A minibinder for the DUF6916 domain-containing protein of Skermanella stibiiresistens

The surface that this binder covered on its target, the DUF6916 domain-containing protein of Skermanella stibiiresistens, ran across several strands and onto the neighboring loops and a stretch of helix. It offered a nonpolar patch bordered by basic and polar side chains. All structures and binding effects described here were computed rather than measured, and experiments might show something different.

Target sequence: MGVMMICEVVEIDYFQKQIGNIFMAQIGMEQVELRLIRIKEEVRGPRSTRTPFTLTFANPRDDERLERGRYDLVSEEGRKFQEVNLAPQAVRGQIQTYVAFFR

Starting binder, 80 residues: SKSIFINIKGGKGSFEESLKEIKKEIKELEKEKNKYIIIVTTSKGEEKEFKSAKEILDYIKKLRKELKKDDKILLYIIGN

Folding the sequences together gives this model.
């Protein structure tokens, strides 16, 4: 078996084209809208083969909140990202945000 | 509270339309006498907070000149 994650290797360049666009988080039969509002390059560790980065998603609806967990996301273009770990952050203003870290 | 997200378009007339939209949204928010945080962010990770439409418009025009055409600019408004 080759490296499974080749199909799932996520390049920061893709997300840079998606800033401001909606990603749908799948929760069983339901979907939650997450708008990509920030991309941050992180410091590469000595054993890293690529620069890690963090995505910040915003959901402005106060009646929809995600718990920390793994979610399948679908971009506006239909591109699927499986098992994305989303962690809720402290609210900024009145928007709940979620961060996803890509190593 | 209200959250507004405006993708700033880079095409010729589309950029000017985006600036008009930003002015309109800020003006409408001021009518509601609410406190807002206005943030401009880019696909390259630059981010800056603002309190006036003039400062925002000047900054976005500067960013458009400095960024590549493929780079994205997002304005979002967060209510207190």
């Amino acid at each position: 078996m080759g490296v499974m994650m080749i199909c799932e290797v996520v390049e920061i360049d893709y997300f840079q084209k998606q800033i401001g666009n909606i990603f749908m988080a799948q929760i069983g039969m339901e979907q939650v809208e997450l708008r990509l509002i920030r991309i941050k390059e992180e410091v590469r560790g000595p054993r890293s083969t690529r620069t890690p980065f963090t995505l910040t998603f915003a959901n402005p609806r106060d009646d929809e909140r995600l718990e920390r967990g793994r979610y399948d996301l679908v971009s506006e273009e239909g591109r699927k990202f499986q098992e994305v770990n989303l962690a809720p952050q402290a609210v900024r203003g009145q928007i709940q945000t979620y961060v996803a870290f890509f190593r | 509270s209200k959250s507004i997200f405006i993708n700033i378009k880079g095409g010729k007339g589309s950029f000017e339309e985006s600036l008009k939209e930003i002015k309109k949204e800020i003006k409408e928010l001021e009518k509601e006498k609410n406190k807002y945080i206005i943030i401009v962010t880019t696909s390259k990770g630059e981010e800056k907070e603002f309190k006036s439409a003039k400062e925002i418009l000047d900054y976005i025009k500067k960013l458009r000149k400095e960024l590549k055409k493929d780079d994205k600019i997002l304005l979002y408004i967060i209510g207190n």

On the target, Ile37 formed the nonpolar patch with Gly20, Ala58 and Ile95, while Arg35, Arg38 and Arg92 supplied positive charge. The binder met the patch with Phe5 from its first strand and Leu74, Tyr76 and Ile78 from its fourth. Glu47 and Glu49, on its third strand, paired with target arginines. Each candidate was made by one or more replacements in the best design so far, initially the starting binder.

The first candidate carried p.Ser43Thr/p.Glu47Asp/p.Leu74Ser, and its predicted binding was greatly reduced. In the starting binder, loop residue Ser43 lay against target Gln16 and Ile19, Glu47 formed salt bridges with target Arg38 and Arg92, and Leu74 covered target Gly20 and Ile37. The candidate could not be placed reliably on the target. A shorter acid and the loss of a nonpolar side chain were both plausible causes, but the three replacements could not be judged separately.

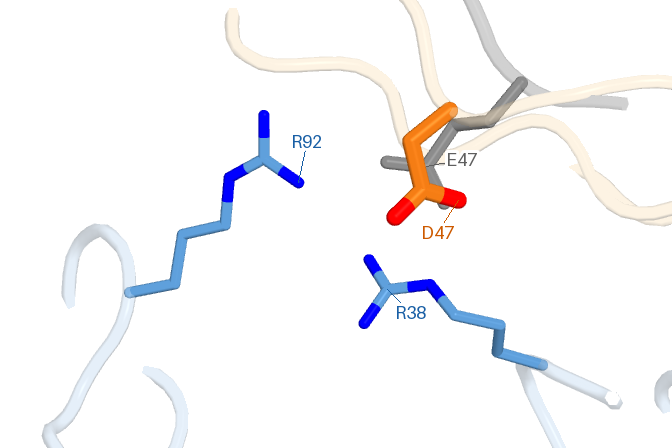
The p.Glu47Asp replacement laid onto the earlier pose, with the old side chain in gray, the new one in orange, and target Arg38 and Arg92 in blue. These views use one predicted model apiece and draw its polar contacts as dashes; the description keeps to bonds found in a majority of the models.

On its own, p.Leu74Ala was computed to be strongly unfavorable. Leucine had reached from the fourth strand to target Gly20 and Ile37, whereas alanine gave no dependable bound arrangement. Glycine has no side chain and leaves room for a partner to fill, so a single methyl group was probably too small to cover this part of the target.

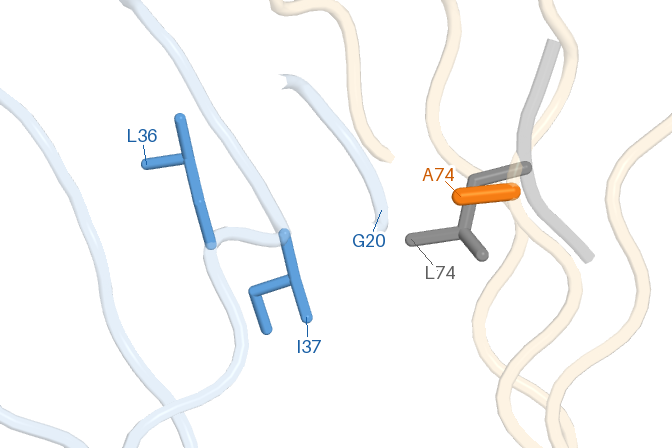
The p.Leu74Ala replacement beside target Gly20, Leu36 and Ile37.

The replacement p.Glu47Gln was predicted to weaken binding sharply. Glutamate had paired with target Arg38 and Arg92, and with glutamine the binder's position became uncertain. Because glutamine keeps nearly the same size and can still form hydrogen bonds, the comparison suggested that the negative charge itself mattered.

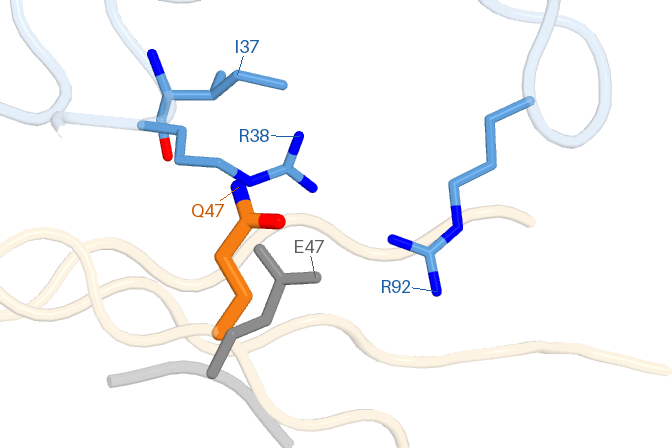
The p.Glu47Gln replacement laid onto the earlier pose, with target Ile37, Arg38 and Arg92.

With p.Phe5Ile, affinity was expected to be much reduced. The phenylalanine ring had rested on target Arg35, Ile37 and Ala58, and no trustworthy complex emerged without it. Nonpolar character alone was apparently insufficient. Isoleucine is shorter and branches near the backbone, so it may have been unable to span the surface that the flat ring covered.

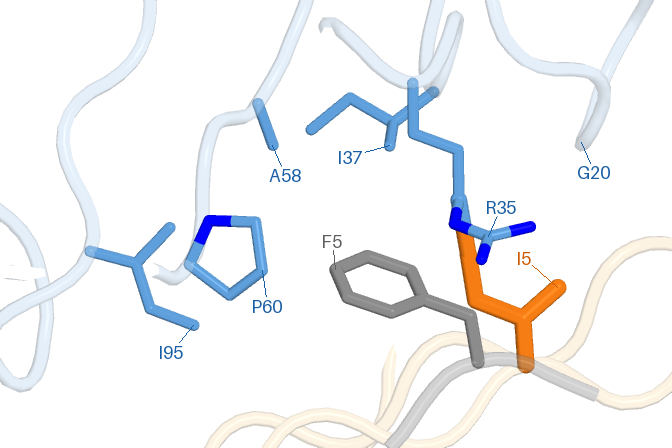
The p.Phe5Ile replacement among target Gly20, Arg35, Ile37, Ala58, Pro60 and Ile95.

The combination p.Ser43Ala/p.Gly45Met/p.Tyr76Gln was heavily disfavored by the calculation. Binder Ser43 had touched target Gln16 and Ile19, Gly45 on the third strand had only grazed target Ile39, and Tyr76 had lain against target Ile37. The new contacts could not be established. Removing an aromatic ring from the patch or crowding a former glycine site might have been responsible, although the loss of the serine hydroxyl could not be ruled out.

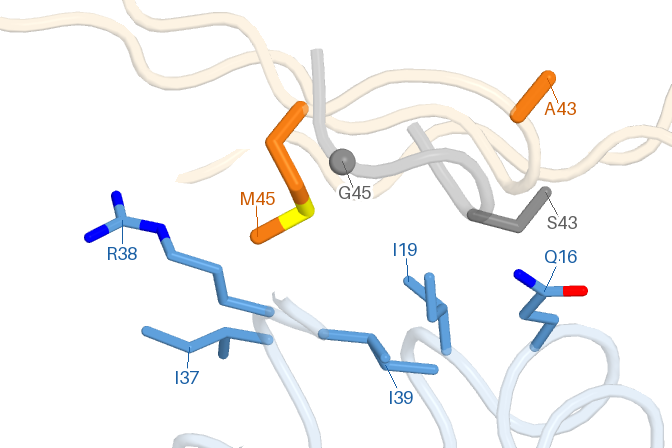
The p.Ser43Ala/p.Gly45Met replacements with target Gln16, Ile19, Ile37, Arg38 and Ile39.

For p.Glu46Pro, predicted binding was again greatly reduced. Binder Glu46 had no persistent contact with the target, yet proline left the binding mode unresolved. Proline lacks a backbone amide hydrogen and fits poorly within strands, so it may have distorted the third strand immediately before Glu47 and its salt bridges.

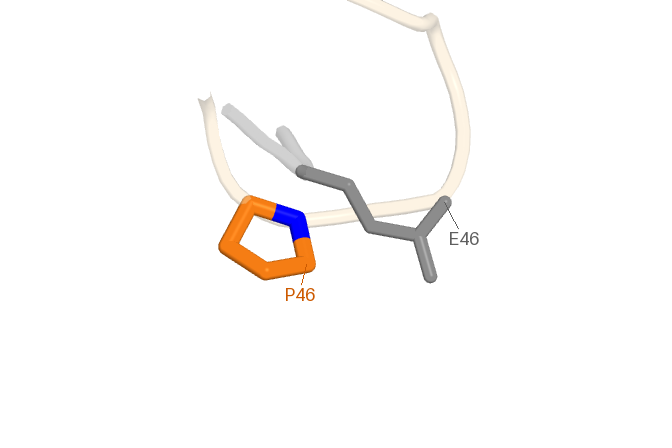
The p.Glu46Pro replacement laid onto the earlier pose, with no target residue near enough to draw.

The replacement p.Gly79Glu was predicted to strengthen binding, and this candidate became the best design so far. Glycine, on the fourth strand, had formed a hydrogen bond from backbone to backbone with target Gln94, and glutamate preserved it. Elsewhere, binder Leu74 gained contact with target Ile19. No salt bridge appeared for the new acid, so the benefit may have come from steadying the strand with a residue less flexible than glycine.

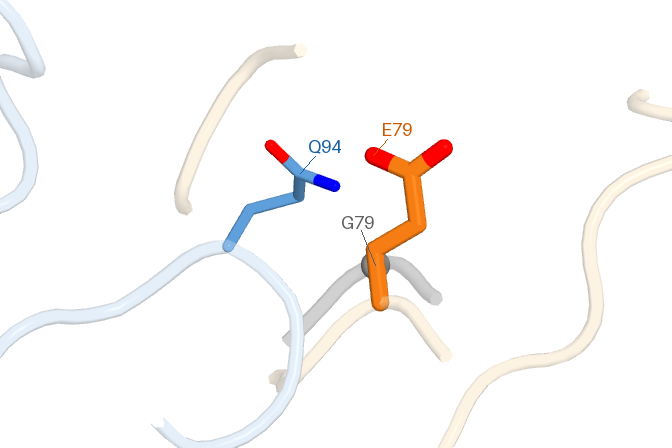
The p.Gly79Glu replacement beside target Gln94.

Built on that design, p.Phe5Val/p.Ile39Ala/p.Glu49Tyr was computed to be highly unfavorable. Binder Phe5 had covered target Arg35, Ile37, Ala58 and Pro60. Binder Ile39, on the second strand, had just brushed target Arg92, with which Glu49 formed a salt bridge. The candidate had no well-defined placement. It lacked both a ring and a charge, and although the earlier isoleucine result cast suspicion on valine at position 5, its share was unknown.

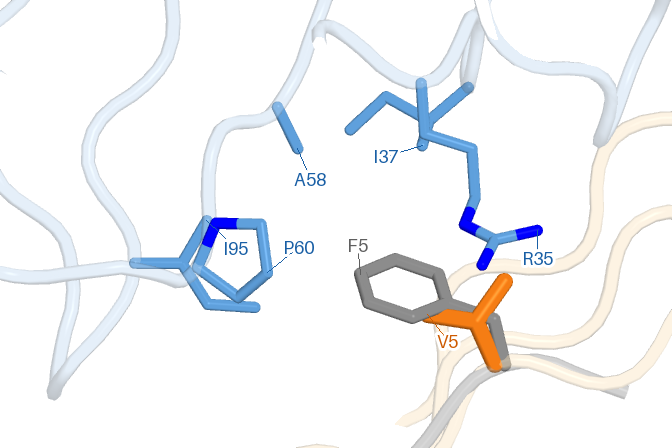
The p.Phe5Val replacement laid onto the earlier pose, with target Arg35, Ile37, Ala58, Pro60 and Ile95.

The candidate p.Glu47Asp/p.Tyr76Leu/p.Glu79Val was expected to reduce affinity substantially. In the best design so far, Glu47 paired with target Arg38, Tyr76 rested on target Ile37, and the Glu79 backbone bonded to that of target Gln94. No reliable complex showed what became of these contacts. Aspartate keeps the charge with less reach, and leucine lacks the broad face of tyrosine, but neither effect was separated from the change at position 79.

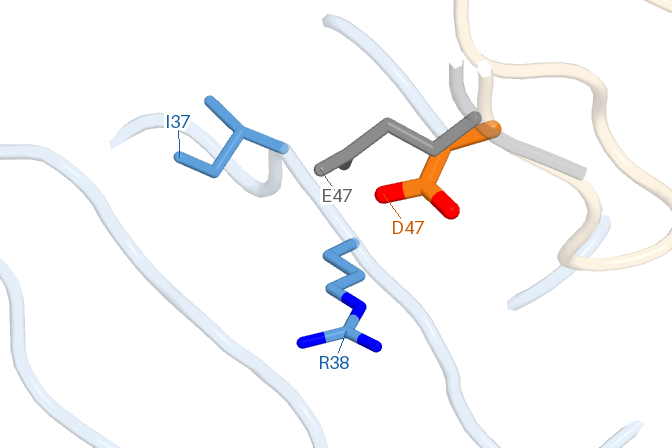
The p.Glu47Asp replacement beside target Ile37 and Arg38.

With p.Glu46Asp, predicted binding was essentially unchanged, and the candidate was not retained. Neither acid made lasting contact with the target. Tolerance of the shorter side chain fitted the idea that proline at this position had acted through the backbone.

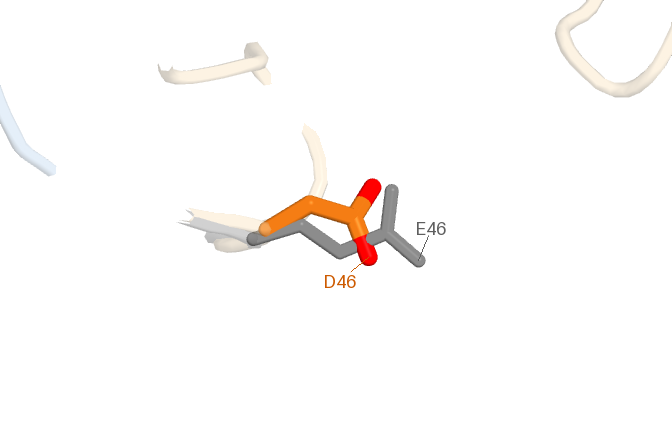
The p.Glu46Asp replacement, with no target residue close enough to show.

The set p.Ser1Asn/p.Phe5Met/p.Asn7Lys was predicted to weaken binding severely. The binder's terminal Ser1 had touched target Gln94, Phe5 had occupied its site around target Ile37, and Asn7 on the first strand had lain against target Gly20. After the replacements, the binder's orientation was uncertain. Flexible methionine may have been a poor substitute for the ring, and lysine added positive charge near an already basic surface, but no single cause was isolated.

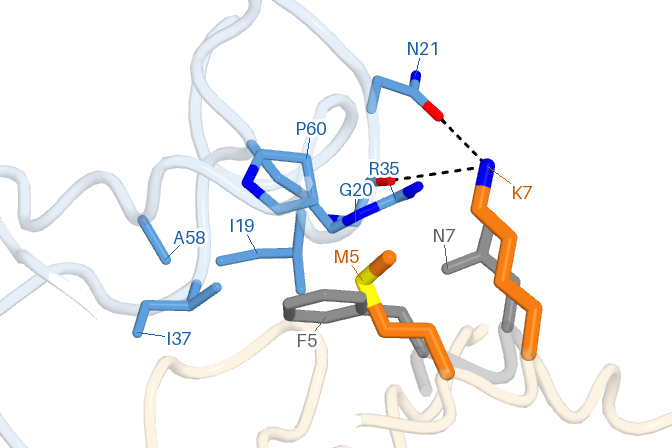
The p.Phe5Met/p.Asn7Lys replacements with target Ile19, Gly20, Asn21, Arg35, Ile37, Ala58 and Pro60.

The replacement p.Ile38Gly was favored by the calculation and was carried forward alongside Glu79. Neither residue at this second-strand position engaged the target steadily. Elsewhere, the backbones of binder Ile77 and Glu79 formed hydrogen bonds to target Gln94, in place of the earlier bond between the two main chains, while Phe5 lost contact with target Pro60. Glycine may have let the sheet adjust, but the contacts did not explain how, and glycine usually destabilizes strands.

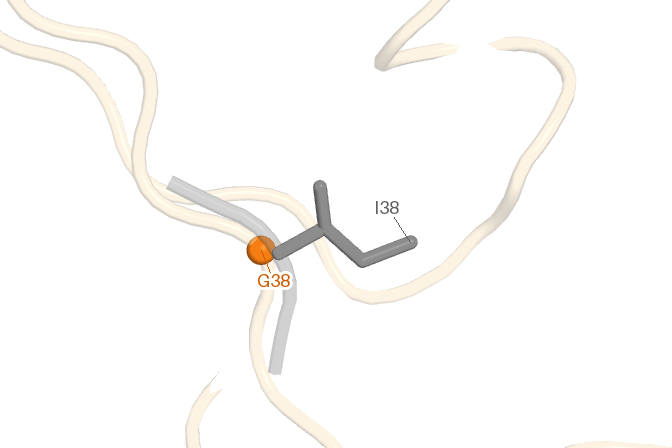
The binder's p.Ile38Gly replacement, with no target residue within drawing range.

For p.Asn34Ile/p.Val40Ile/p.Glu46Asp, predicted binding was improved, and all three replacements entered the best design so far. The positions lay in a loop, the second strand and the third strand, respectively, and none held a steady target contact before or after. Binder Glu47, however, now packed against target Arg38 in addition to pairing with its charge. Since Asp46 alone had been neutral in an earlier design, the isoleucines may have helped through packing within the binder, although neither was tested separately.

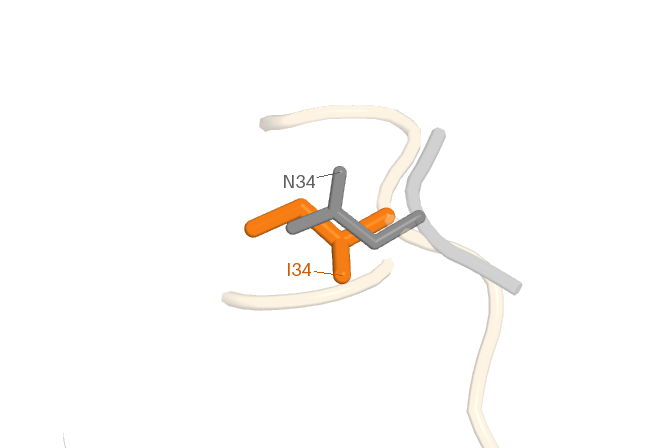
The p.Asn34Ile replacement, with no target residue near enough to appear.

Introduced into this design, p.Thr41Lys was computed to be strongly unfavorable. Threonine on the second strand had formed a hydrogen bond to the backbone of target Ile37, while lysine yielded no convincing bound structure. A long, positively charged side chain probably could not reproduce that close approach, particularly next to target Arg38.

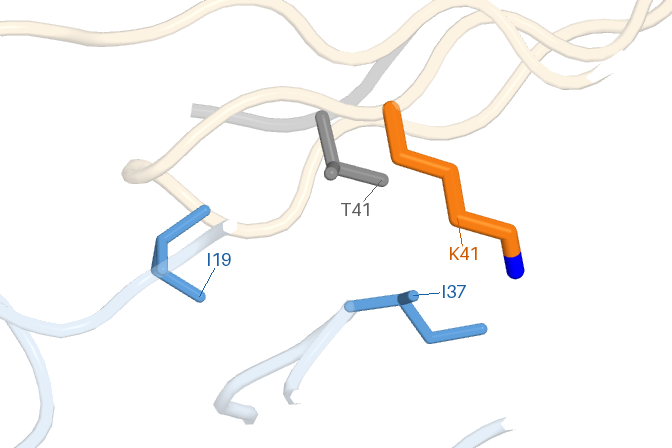
The p.Thr41Lys replacement beside target Ile19 and Ile37.

The replacement p.Glu49Asp was expected to reduce affinity greatly. Glutamate had formed a salt bridge with target Arg92, and the aspartate candidate could not be positioned with confidence. The two acids differ by one methylene group, which suggested that this site required sufficient reach as well as negative charge.

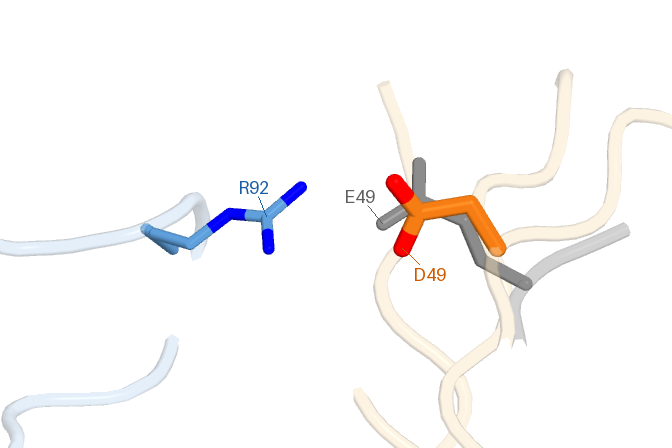
The p.Glu49Asp replacement laid onto the earlier pose, with target Arg92.

The candidate p.Ile4Glu was strongly disfavored by the calculation. Neither residue at this first-strand position made sustained contact with the target. Nearby, binder Ser3 lost contact with target Pro60 and Phe5 regained it, a small exchange that hardly explained so large an effect. Adjacent side chains in a strand point in opposite directions, so glutamate may have put a charge into the binder's own core, behind Phe5.

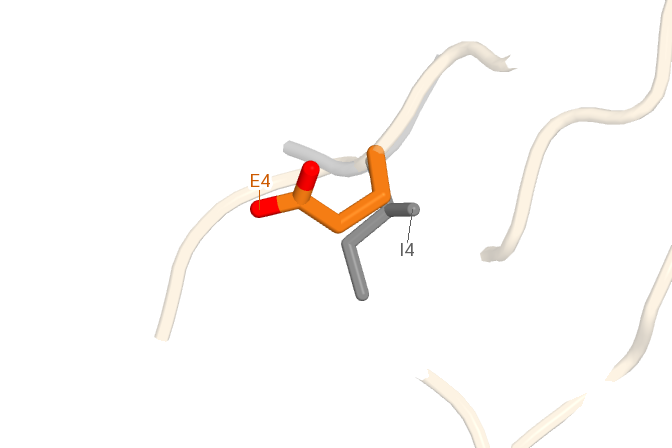
The p.Ile4Glu replacement, with no target residue close enough to draw.

The best design overall carried p.Asn34Ile/p.Ile38Gly/p.Val40Ile/p.Glu46Asp/p.Gly79Glu. Its predicted binding was greatly improved over that of the starting binder, and its interface was modelled with confidence.

Final sequence: SKSIFINIKGGKGSFEESLKEIKKEIKELEKEKIKYIGIITTSKGDEKEFKSAKEILDYIKKLRKELKKDDKILLYIIEN

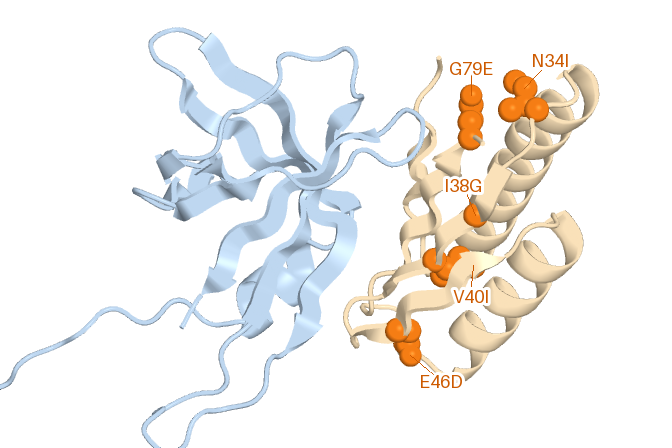
The whole final complex, with the target in pale blue, the binder in pale orange, and the side chains that differ from the start as orange spheres.

For this target, the predictions favored a binder that covered target Ile37 and its surroundings with large, mainly nonpolar side chains. Single replacements supported an aromatic ring at binder position 5 and the bulk of leucine at position 74. Binder Tyr76 shared that surface but was changed only in combinations, and Ile78, against target Arg92 and Ile95, was never varied. At the basic border, the predictions favored glutamate at binder positions 47 and 49, paired with target Arg38 and Arg92, with the clearest evidence for charge at 47 and for length at 49.

Hydrogen bonds completed the modelled interface, from binder Thr41 and Asn7 to the backbones of target Ile37 and Gly20, and from the binder backbone at positions 77 and 79 to target Gln94. Glutamate was preferred to glycine at 79. The calculations disfavored shrinking the nonpolar side chains at 5 and 74, neutralizing Glu47, shortening Glu49, and placing lysine at 41, proline at 46 or glutamate at 4. They favored keeping the main contact side chains intact while adjusting the parts of the binder that supported them.